# Design review: a nanobody against a PqqD family chaperone

The target is a lasso peptide biosynthesis PqqD family chaperone.

Target sequence: MSHTFALMPHVSLAETDDGAVLLHERTGRYWQLNATGLSVLRRLTGGDTPEQAASALASQHALPETRARDDVAALLASLRSADLLRESR

Starting nanobody, numbered sequentially along the chain: EVQLVESGGGLVQPGGSLTLSCAASGFTVVFKSIAWYRQAPGKKRELVAGIFGNFLLYYMDSVKGRFTISRDNAKNSVYLQMNSLRAEDTAVYYCAALKRPAKEPLYWGQGTLVTVSS

Co-folded model of the target and the binder:
């Protein structure tokens, strides 16, 4: 059974020139993603595994694979900790 | 041996600007999340702005549009650009290193005083 990611139901995303704004509608808190972070989020919500998103990040930004994996893991952990993102089927 | 050193605080008139800097050293693990907190006299320390996992940014409501957090990984530094300062922004500002945004900070700097007064 594969896991995918989705924004929490109470989270709104608005694209900006520099990335995106995430609004947690229950708390009223805002977070901002830069353009790279939005690209990673779109991959994850579009069906990429964290490993696949990390490989794309590494390729597009000429990063070592280990750094890209760490960056994707950190972003994912931050989004989940802030109650912005969930795993779905 | 982990040290966070703030600088750039001072006295400024309302409407003015300041840039705070946070230089990090002594890290054996690269922290992905750095935030600025502030504490006004008689108040609890509050989260002002954060950069989490290099990609996710947070600003408290009262500073949105006025403050900008940024990171220079080559200098191992984080900056807080504060524009359109108000008397309410008067506080000691602290740089903090976090493992994750919902966790308590692991390390704190010593603080830098910002006073906004005419």
């Amino acid at each position: 059974m594969s896991h995918t990611f989705a924004l929490m139901p109470h989270v709104s995303l608005a694209e900006t020139d520099d990335g995106a704004v995430l609004l947690h509608e229950r708390t009223g808190r805002y977070w901002q993603l830069n353009a790279t972070g939005l690209s990673v989020l779109r991959r994850l919500t579009g069906g990429d595994t964290p490993e696949q998103a990390a490989s794309a990040l590494a390729s597009q930004h000429a990063l070592p694979e280990t750094r890209a994996r760490d960056d994707v893991a950190a972003l994912l952990a931050s989004l989940r900790s802030a109650d912005l993102l969930r795993e779905s089927r | 041996e982990v040290q966070l050193v703030e600088s750039g605080g001072g006295l400024v008139q309302p409407g003015g600007s300041l840039t705070l800097s946070c230089a990090a050293s002594g890290f054996t693990v690269v922290f992905k999340s750095i935030a600025w907190y502030r504490q006004a006299p008689g108040k609890k320390r509050e989260l002002v702005a954060g950069i989490f996992g290099n990609f996710l940014l947070y600003y408290m409501d009262s500073v949105k549009g006025r403050f900008t957090i940024s990171r220079d990984n080559a200098k191992n530094s984080v900056y807080l650009q504060m524009n359109s300062l108000r008397a309410e922004d008067t506080a000691v500002y602290y740089c903090a290193a976090l493992k994750r945004p919902a966790k308590e900070p692991l390390y704190w700097g010593q603080g830098t005083l910002v006073t906004v007064s005419s």

All structures and binding changes described here are computational predictions, not experimental observations.

## CDR2 and the target's strands

Mutant N54K has higher predicted affinity for the target than the starting design. In the binder's CDR2, N54 makes a backbone hydrogen bond to target N34. Lysine keeps that bond, lies against target D71 and forms a salt bridge with it, which probably outweighs the like charge of nearby target R67. Elsewhere, binder R100 picks up target S81, while binder K32 and L57 stop packing against target A74 and Q32, respectively. N54K is carried forward.

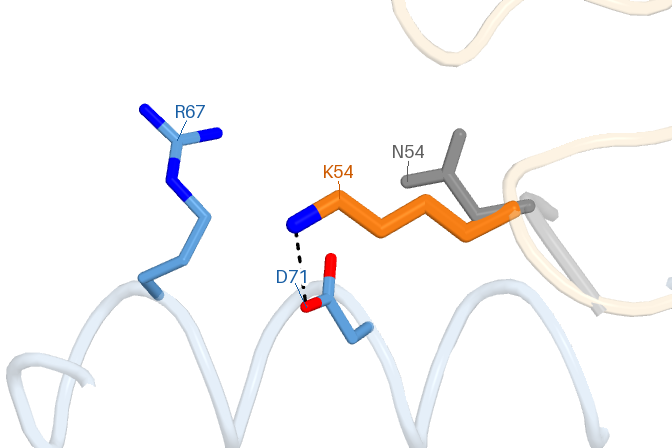
N54K beside target R67 and D71, with the old side chain in gray, the new one in orange and target residues in blue. These views use one predicted model apiece and draw its polar contacts as dashes; a bond that most other predictions lack is treated as absent in the text.

With L56V, predicted binding moves sharply downward from the best design so far. Binder L56 nestles among target W31 and L33 on a strand and S78 and L79 on a helix. The mutant cannot be placed reliably, but valine is shorter and branches nearer the backbone, so it plausibly underfills this largely hydrophobic site. Leucine stays.

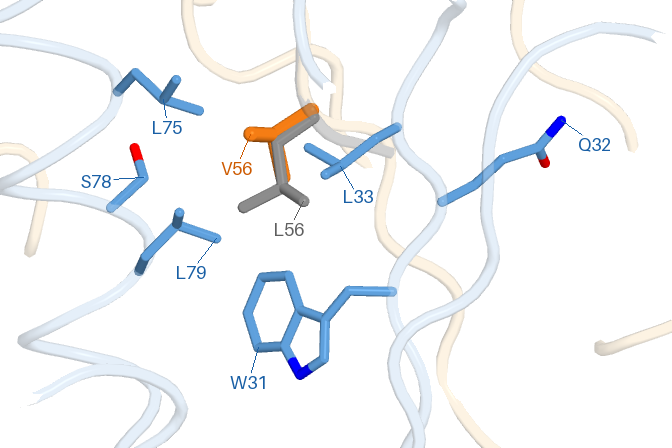
L56V among target W31, Q32, L33, L75, S78 and L79.

The bottom line on binder swap L57S is that predicted binding is essentially unaffected. Leucine and serine make the same backbone-to-backbone hydrogen bond with target Q32, which suggests that the main chain does the work here. The swap is not kept.

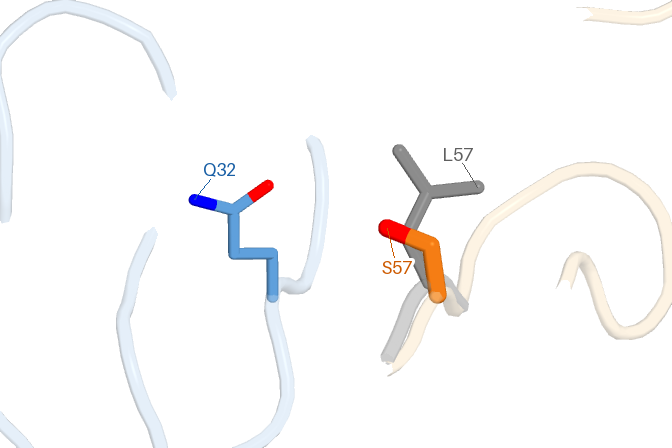
Binder swap L57S next to target Q32.

## CDR3 beside target S81

Mutant A102S is similar in computed affinity to the best design so far. Binder A102 only grazes target S81, whereas serine forms a hydrogen bond to that residue's backbone. The bond may do little more than repay the cost of taking the hydroxyl away from water. Alanine is retained.

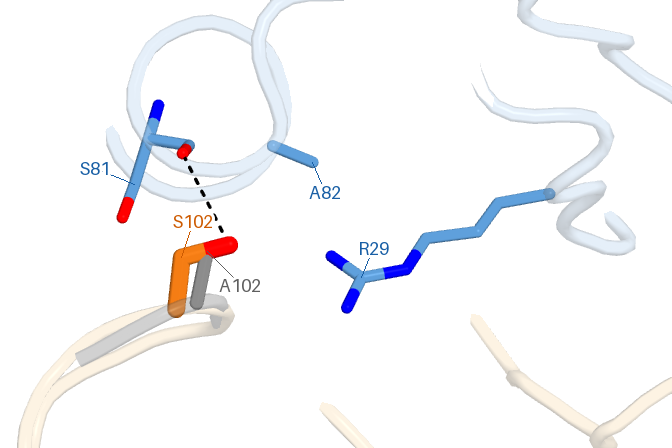
A102S near target R29, S81 and A82.

## CDR2 between strand and helices

Together, F55H and Y59N send predicted binding steeply downward. Binder F55 pairs its backbone with target N34 and packs against target N34, T36, G37, D71 and L75, while binder Y59 rests on target Q32. No dependable pose emerges for the mutant. Both replacements are smaller and more polar and could give up packing, but their effects cannot be separated here. Neither is kept.

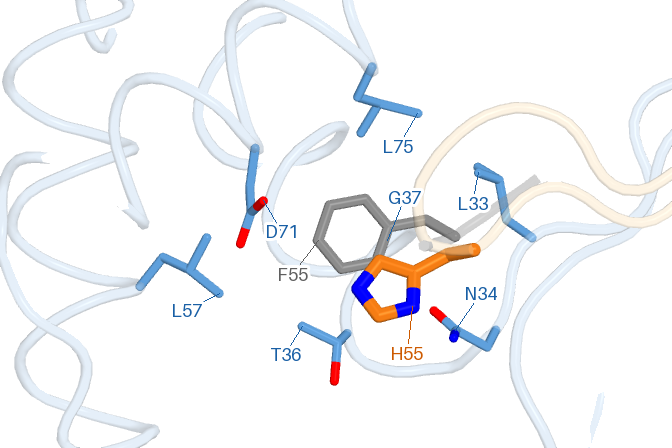
F55H laid onto the earlier design's pose, with target L33, N34, T36, G37, L57, D71 and L75.

F55K comes down to much poorer predicted binding. This single swap isolates binder position 55, although the mutant's placement is again uncertain. A flexible, charged chain is probably a poor substitute for a flat hydrophobic ring against target G37 and L75, even with the acidic D71 close by. Phenylalanine stays.

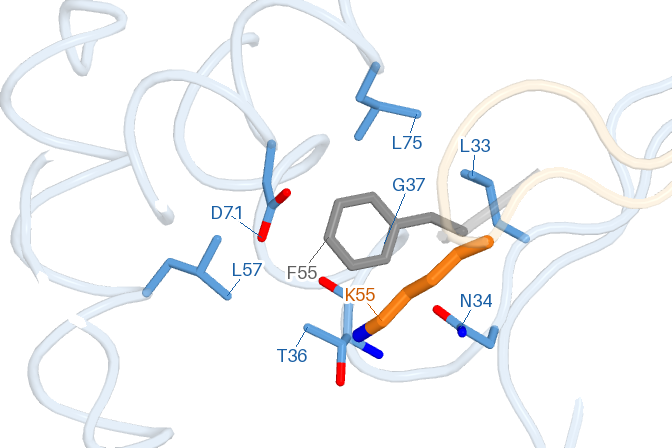
F55K laid onto the earlier design's pose, among target L33, N34, T36, G37, L57, D71 and L75.

## Around target R67 and D71

The mutant carrying K54Y and Y59W has far lower modelled affinity than the best design so far. Tyrosine cannot reproduce the salt bridge from binder K54 to target D71, and tryptophan adds bulk where binder Y59 meets target Q32. Either could be responsible, and there is no trustworthy pose to show the new contacts. Both are dropped.

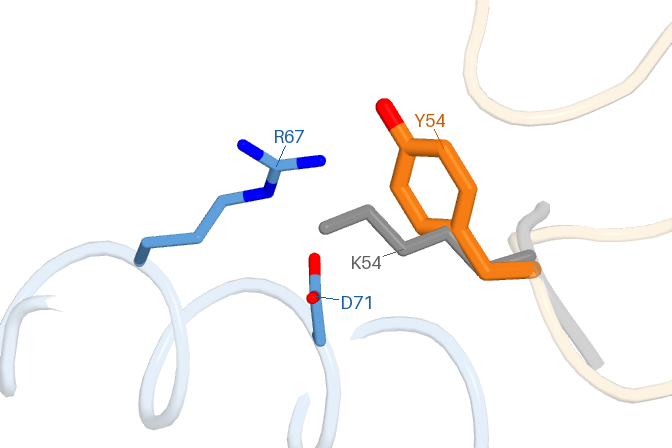
K54Y beside target R67 and D71.

For F31S, the direction of predicted binding is upward. Binder F31, in CDR1, leans on target R67, whereas serine gives up that contact and only brushes target D71. The contacts alone do not explain the gain, though a small polar residue may sit more comfortably than a bulky ring beside this charged patch. F31S joins N54K in the best design so far.

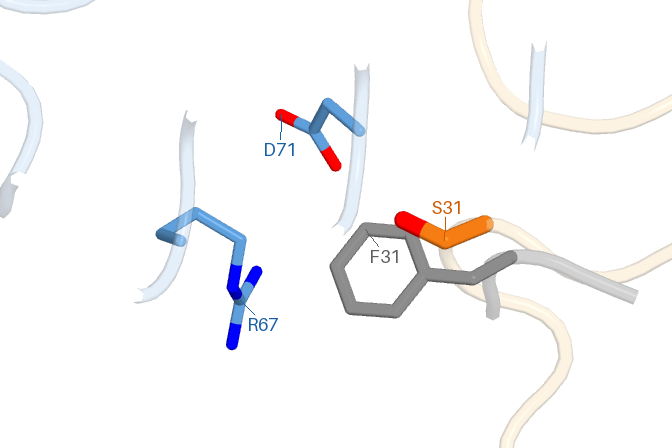
F31S near target R67 and D71.

The upshot of K54F is much poorer predicted binding. Phenylalanine keeps the backbone hydrogen bond to target N34 and lies against target R67 and D71, but the salt bridge is gone. Packing alone seems insufficient here, perhaps because the ring covers two charged residues without offering either a partner. Lysine stays.

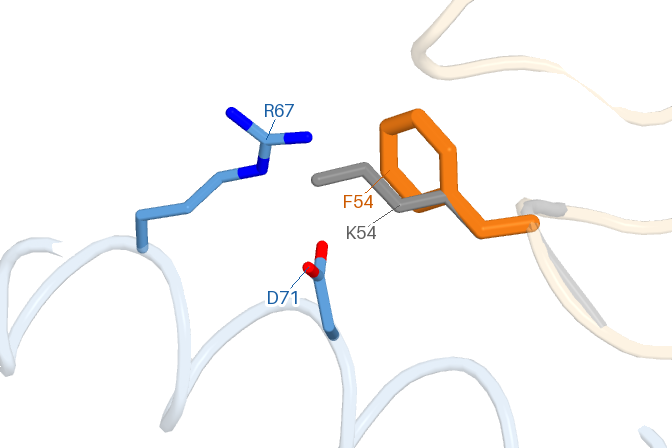
K54F with target R67 and D71.

## The pocket at target L33 and L79

Mutant L56F has far lower expected affinity than the best design so far. Phenylalanine is hydrophobic, like the binder leucine that fits among target W31, L33, S78 and L79, but it is larger and more rigid. The mutant has no reliable pose, so crowding is only an inference. Taken with L56V, the result suggests that this pocket selects for shape as well as hydrophobicity. The swap is discarded.

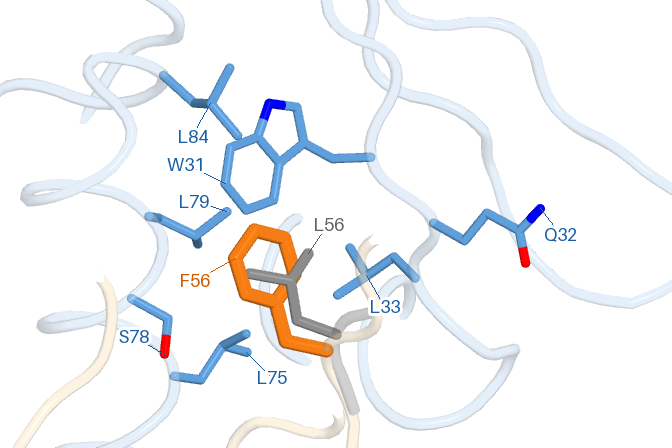
L56F among target W31, Q32, L33, L75, S78, L79 and L84.

## The charged pair opposite binder position 54

K54E moves predicted binding in neither direction to any clear degree. Glutamate keeps the backbone hydrogen bond to target N34 and trades the salt bridge with target D71 for one with target R67. Binder S31 also gains a hydrogen bond to target R67, binder F55 reaches target L57, and binder L56 loses target S78. Charge reversal is probably tolerated because the target offers a partner of each sign. The best design so far keeps lysine.

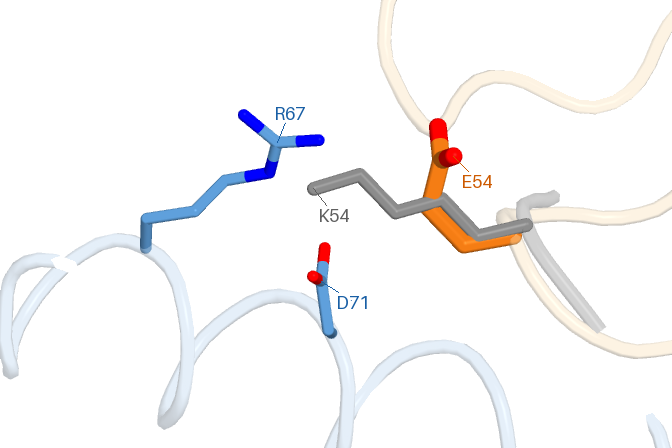
K54E beside target R67 and D71.

## Around target W31

The bottom line on A102M is improved predicted binding. Where binder A102 hardly reaches target S81, methionine extends to target R29 and W31, although binder L56 loses its contact with target S78. The long, flexible side chain probably helps by covering strand surface that neither alanine nor serine reaches. A102M is carried forward with N54K and F31S.

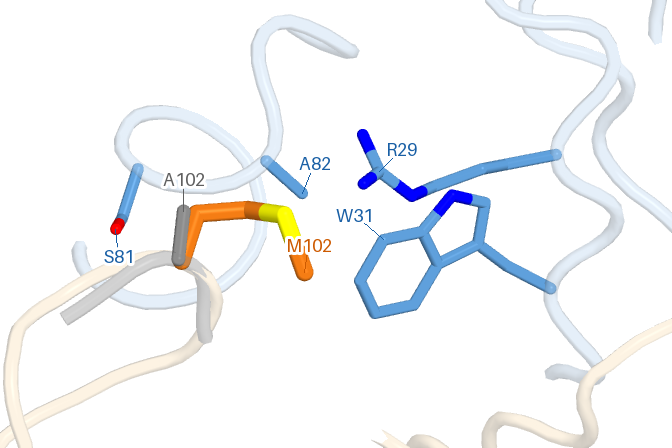
A102M with target R29, W31, S81 and A82.

Mutant F52L has far lower computed affinity than the best design so far. Binder F52, in CDR2, packs against target W31, while leucine only skims target W31 and S78. In CDR3, binder R100 loses target A77 and S81, and binder P101 loses target W31. A new backbone-to-backbone hydrogen bond between binder Y59 and target Y30 does not make up the difference. The ring may therefore both cover target W31 and help position CDR3, and it stays.

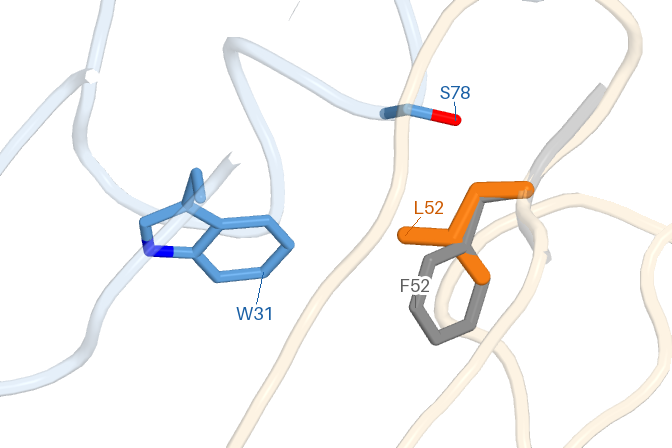
F52L near target W31 and S78.

## CDR2 and CDR3 across the site

Pairing K54L with P101T takes predicted binding sharply downward. Leucine has no charge to offer target D71. Threonine replaces a binder proline that sits against target W31 and S78, makes a backbone hydrogen bond to target S81 and may stiffen CDR3. The mutant's position on the target is unresolved, and the loss cannot be assigned to either swap. Neither is retained.

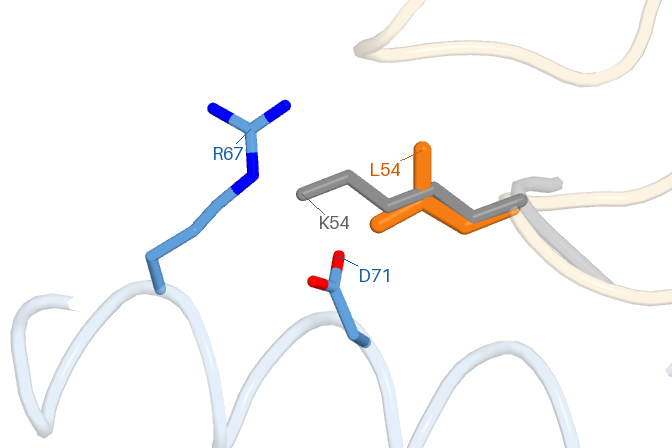
K54L beside target R67 and D71.

The net result of L56H is much poorer predicted binding. In the best design so far, binder L56 contacts target W31 and L79. The histidine mutant cannot be placed with confidence, but a polar ring is likely a poor match for those hydrophobic neighbours. Leucine stays, having now outranked valine, phenylalanine and histidine by wide margins.

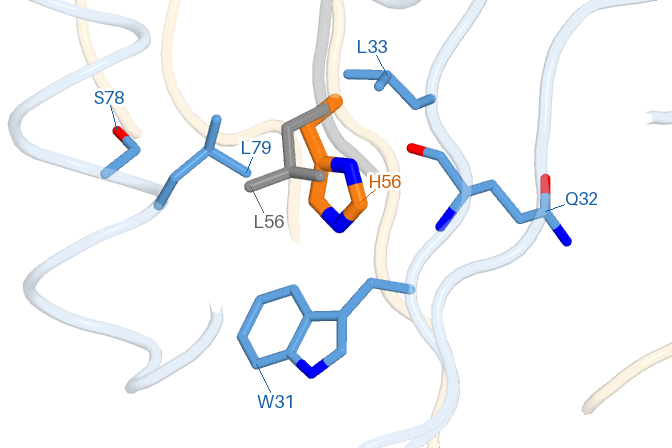
L56H laid onto the earlier design's pose, with target W31, Q32, L33, S78 and L79.

The mutant combining K54R and M102P has far lower modelled affinity than the best design so far. Arginine reproduces lysine's contacts, including the salt bridge to target D71. Proline lies against target S81 and A82 instead of R29 and W31, binder R100 loses target A77 and S81, and binder P101 loses target W31. That pattern points to a disturbed CDR3, although neither swap is tested alone. Both are set aside.

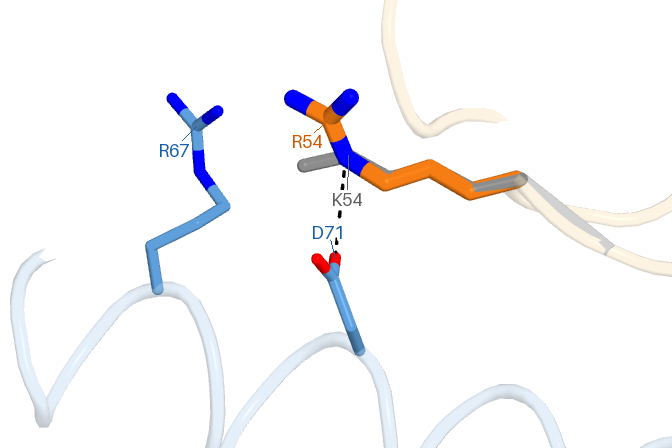
K54R with target R67 and D71.

## The CDR1 and CDR3 margins

With S31G and K103T together, predicted binding moves upward. Binder S31 only brushes target R67 and D71, and binder K103 only grazes target S81. Neither replacement holds a steady target contact, so the contacts do not explain the gain. A change in loop conformation is possible, but neither swap can be credited alone. Both are carried forward.

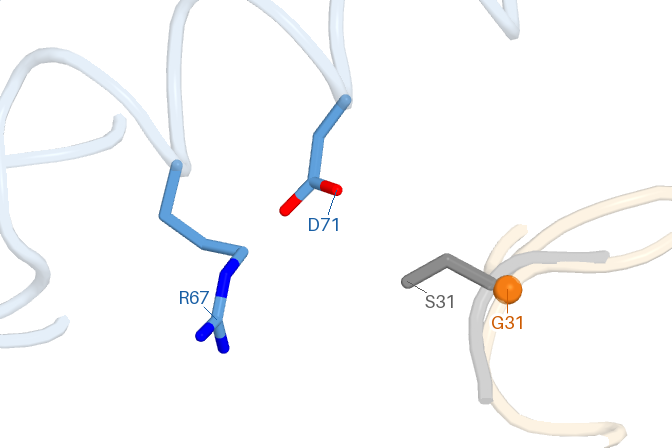
S31G near target R67 and D71.

## CDR2 beside target R29

The bottom line on Y58D is poorer predicted binding. Binder Y58 lies against target R29 and W31. Aspartate forms a salt bridge with R29 and still contacts W31, but the new charge pair apparently does not replace what the broad aromatic ring provides. Tyrosine stays.

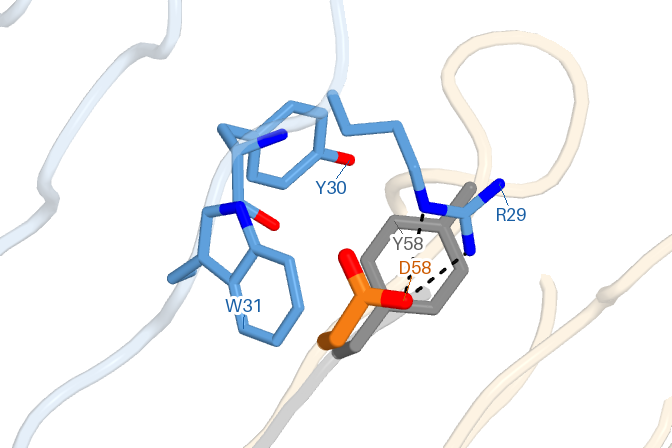
Y58D with target R29, Y30 and W31.

## The whole interface

The best design overall carries F31G (by way of serine), N54K, A102M and K103T. Its predicted binding is far better than that of the starting design, and its interface is modelled with confidence.

Final sequence: EVQLVESGGGLVQPGGSLTLSCAASGFTVVGKSIAWYRQAPGKKRELVAGIFGKFLLYYMDSVKGRFTISRDNAKNSVYLQMNSLRAEDTAVYYCAALKRPMTEPLYWGQGTLVTVSS

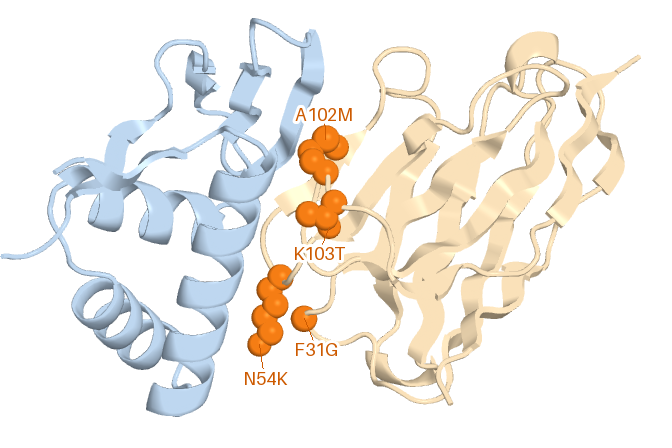
The whole final complex, with the target in pale blue, the binder in pale orange and the side chains that differ from the start as orange spheres.

## What this target wants from a binder

The predictions favor an interface carried by CDR2, with backbone hydrogen bonds from binder positions 54 and 55 to target N34 and from binder position 57 to target Q32. They favor phenylalanine at binder position 55, leucine at 56, and aromatic rings at 52 and 58 against target W31. Binder position 57 accepts serine about as well as leucine. Binder position 54 does best with a charged side chain, either lysine paired with target D71 or glutamate paired with target R67.

In CDR3, the predictions favor a long hydrophobic side chain, methionine, at position 102 to reach target R29 and W31. The best design also keeps binder R100 and P101 against the target helix around S81, though their individual contributions are untested. A small residue is preferred at binder position 31, with glycine supported only in combination with threonine at 103.

The binder changes to avoid, on these predictions, are a different size or polarity at 56, lysine at 55, a hydrophobic ring at 54 and loss of the ring at 52 or 58. Proline at 102 is suspect, and swaps at 59 remain unresolved because they appear only in pairs. An added hydrogen bond or salt bridge does not by itself ensure better predicted binding, particularly when it costs aromatic packing.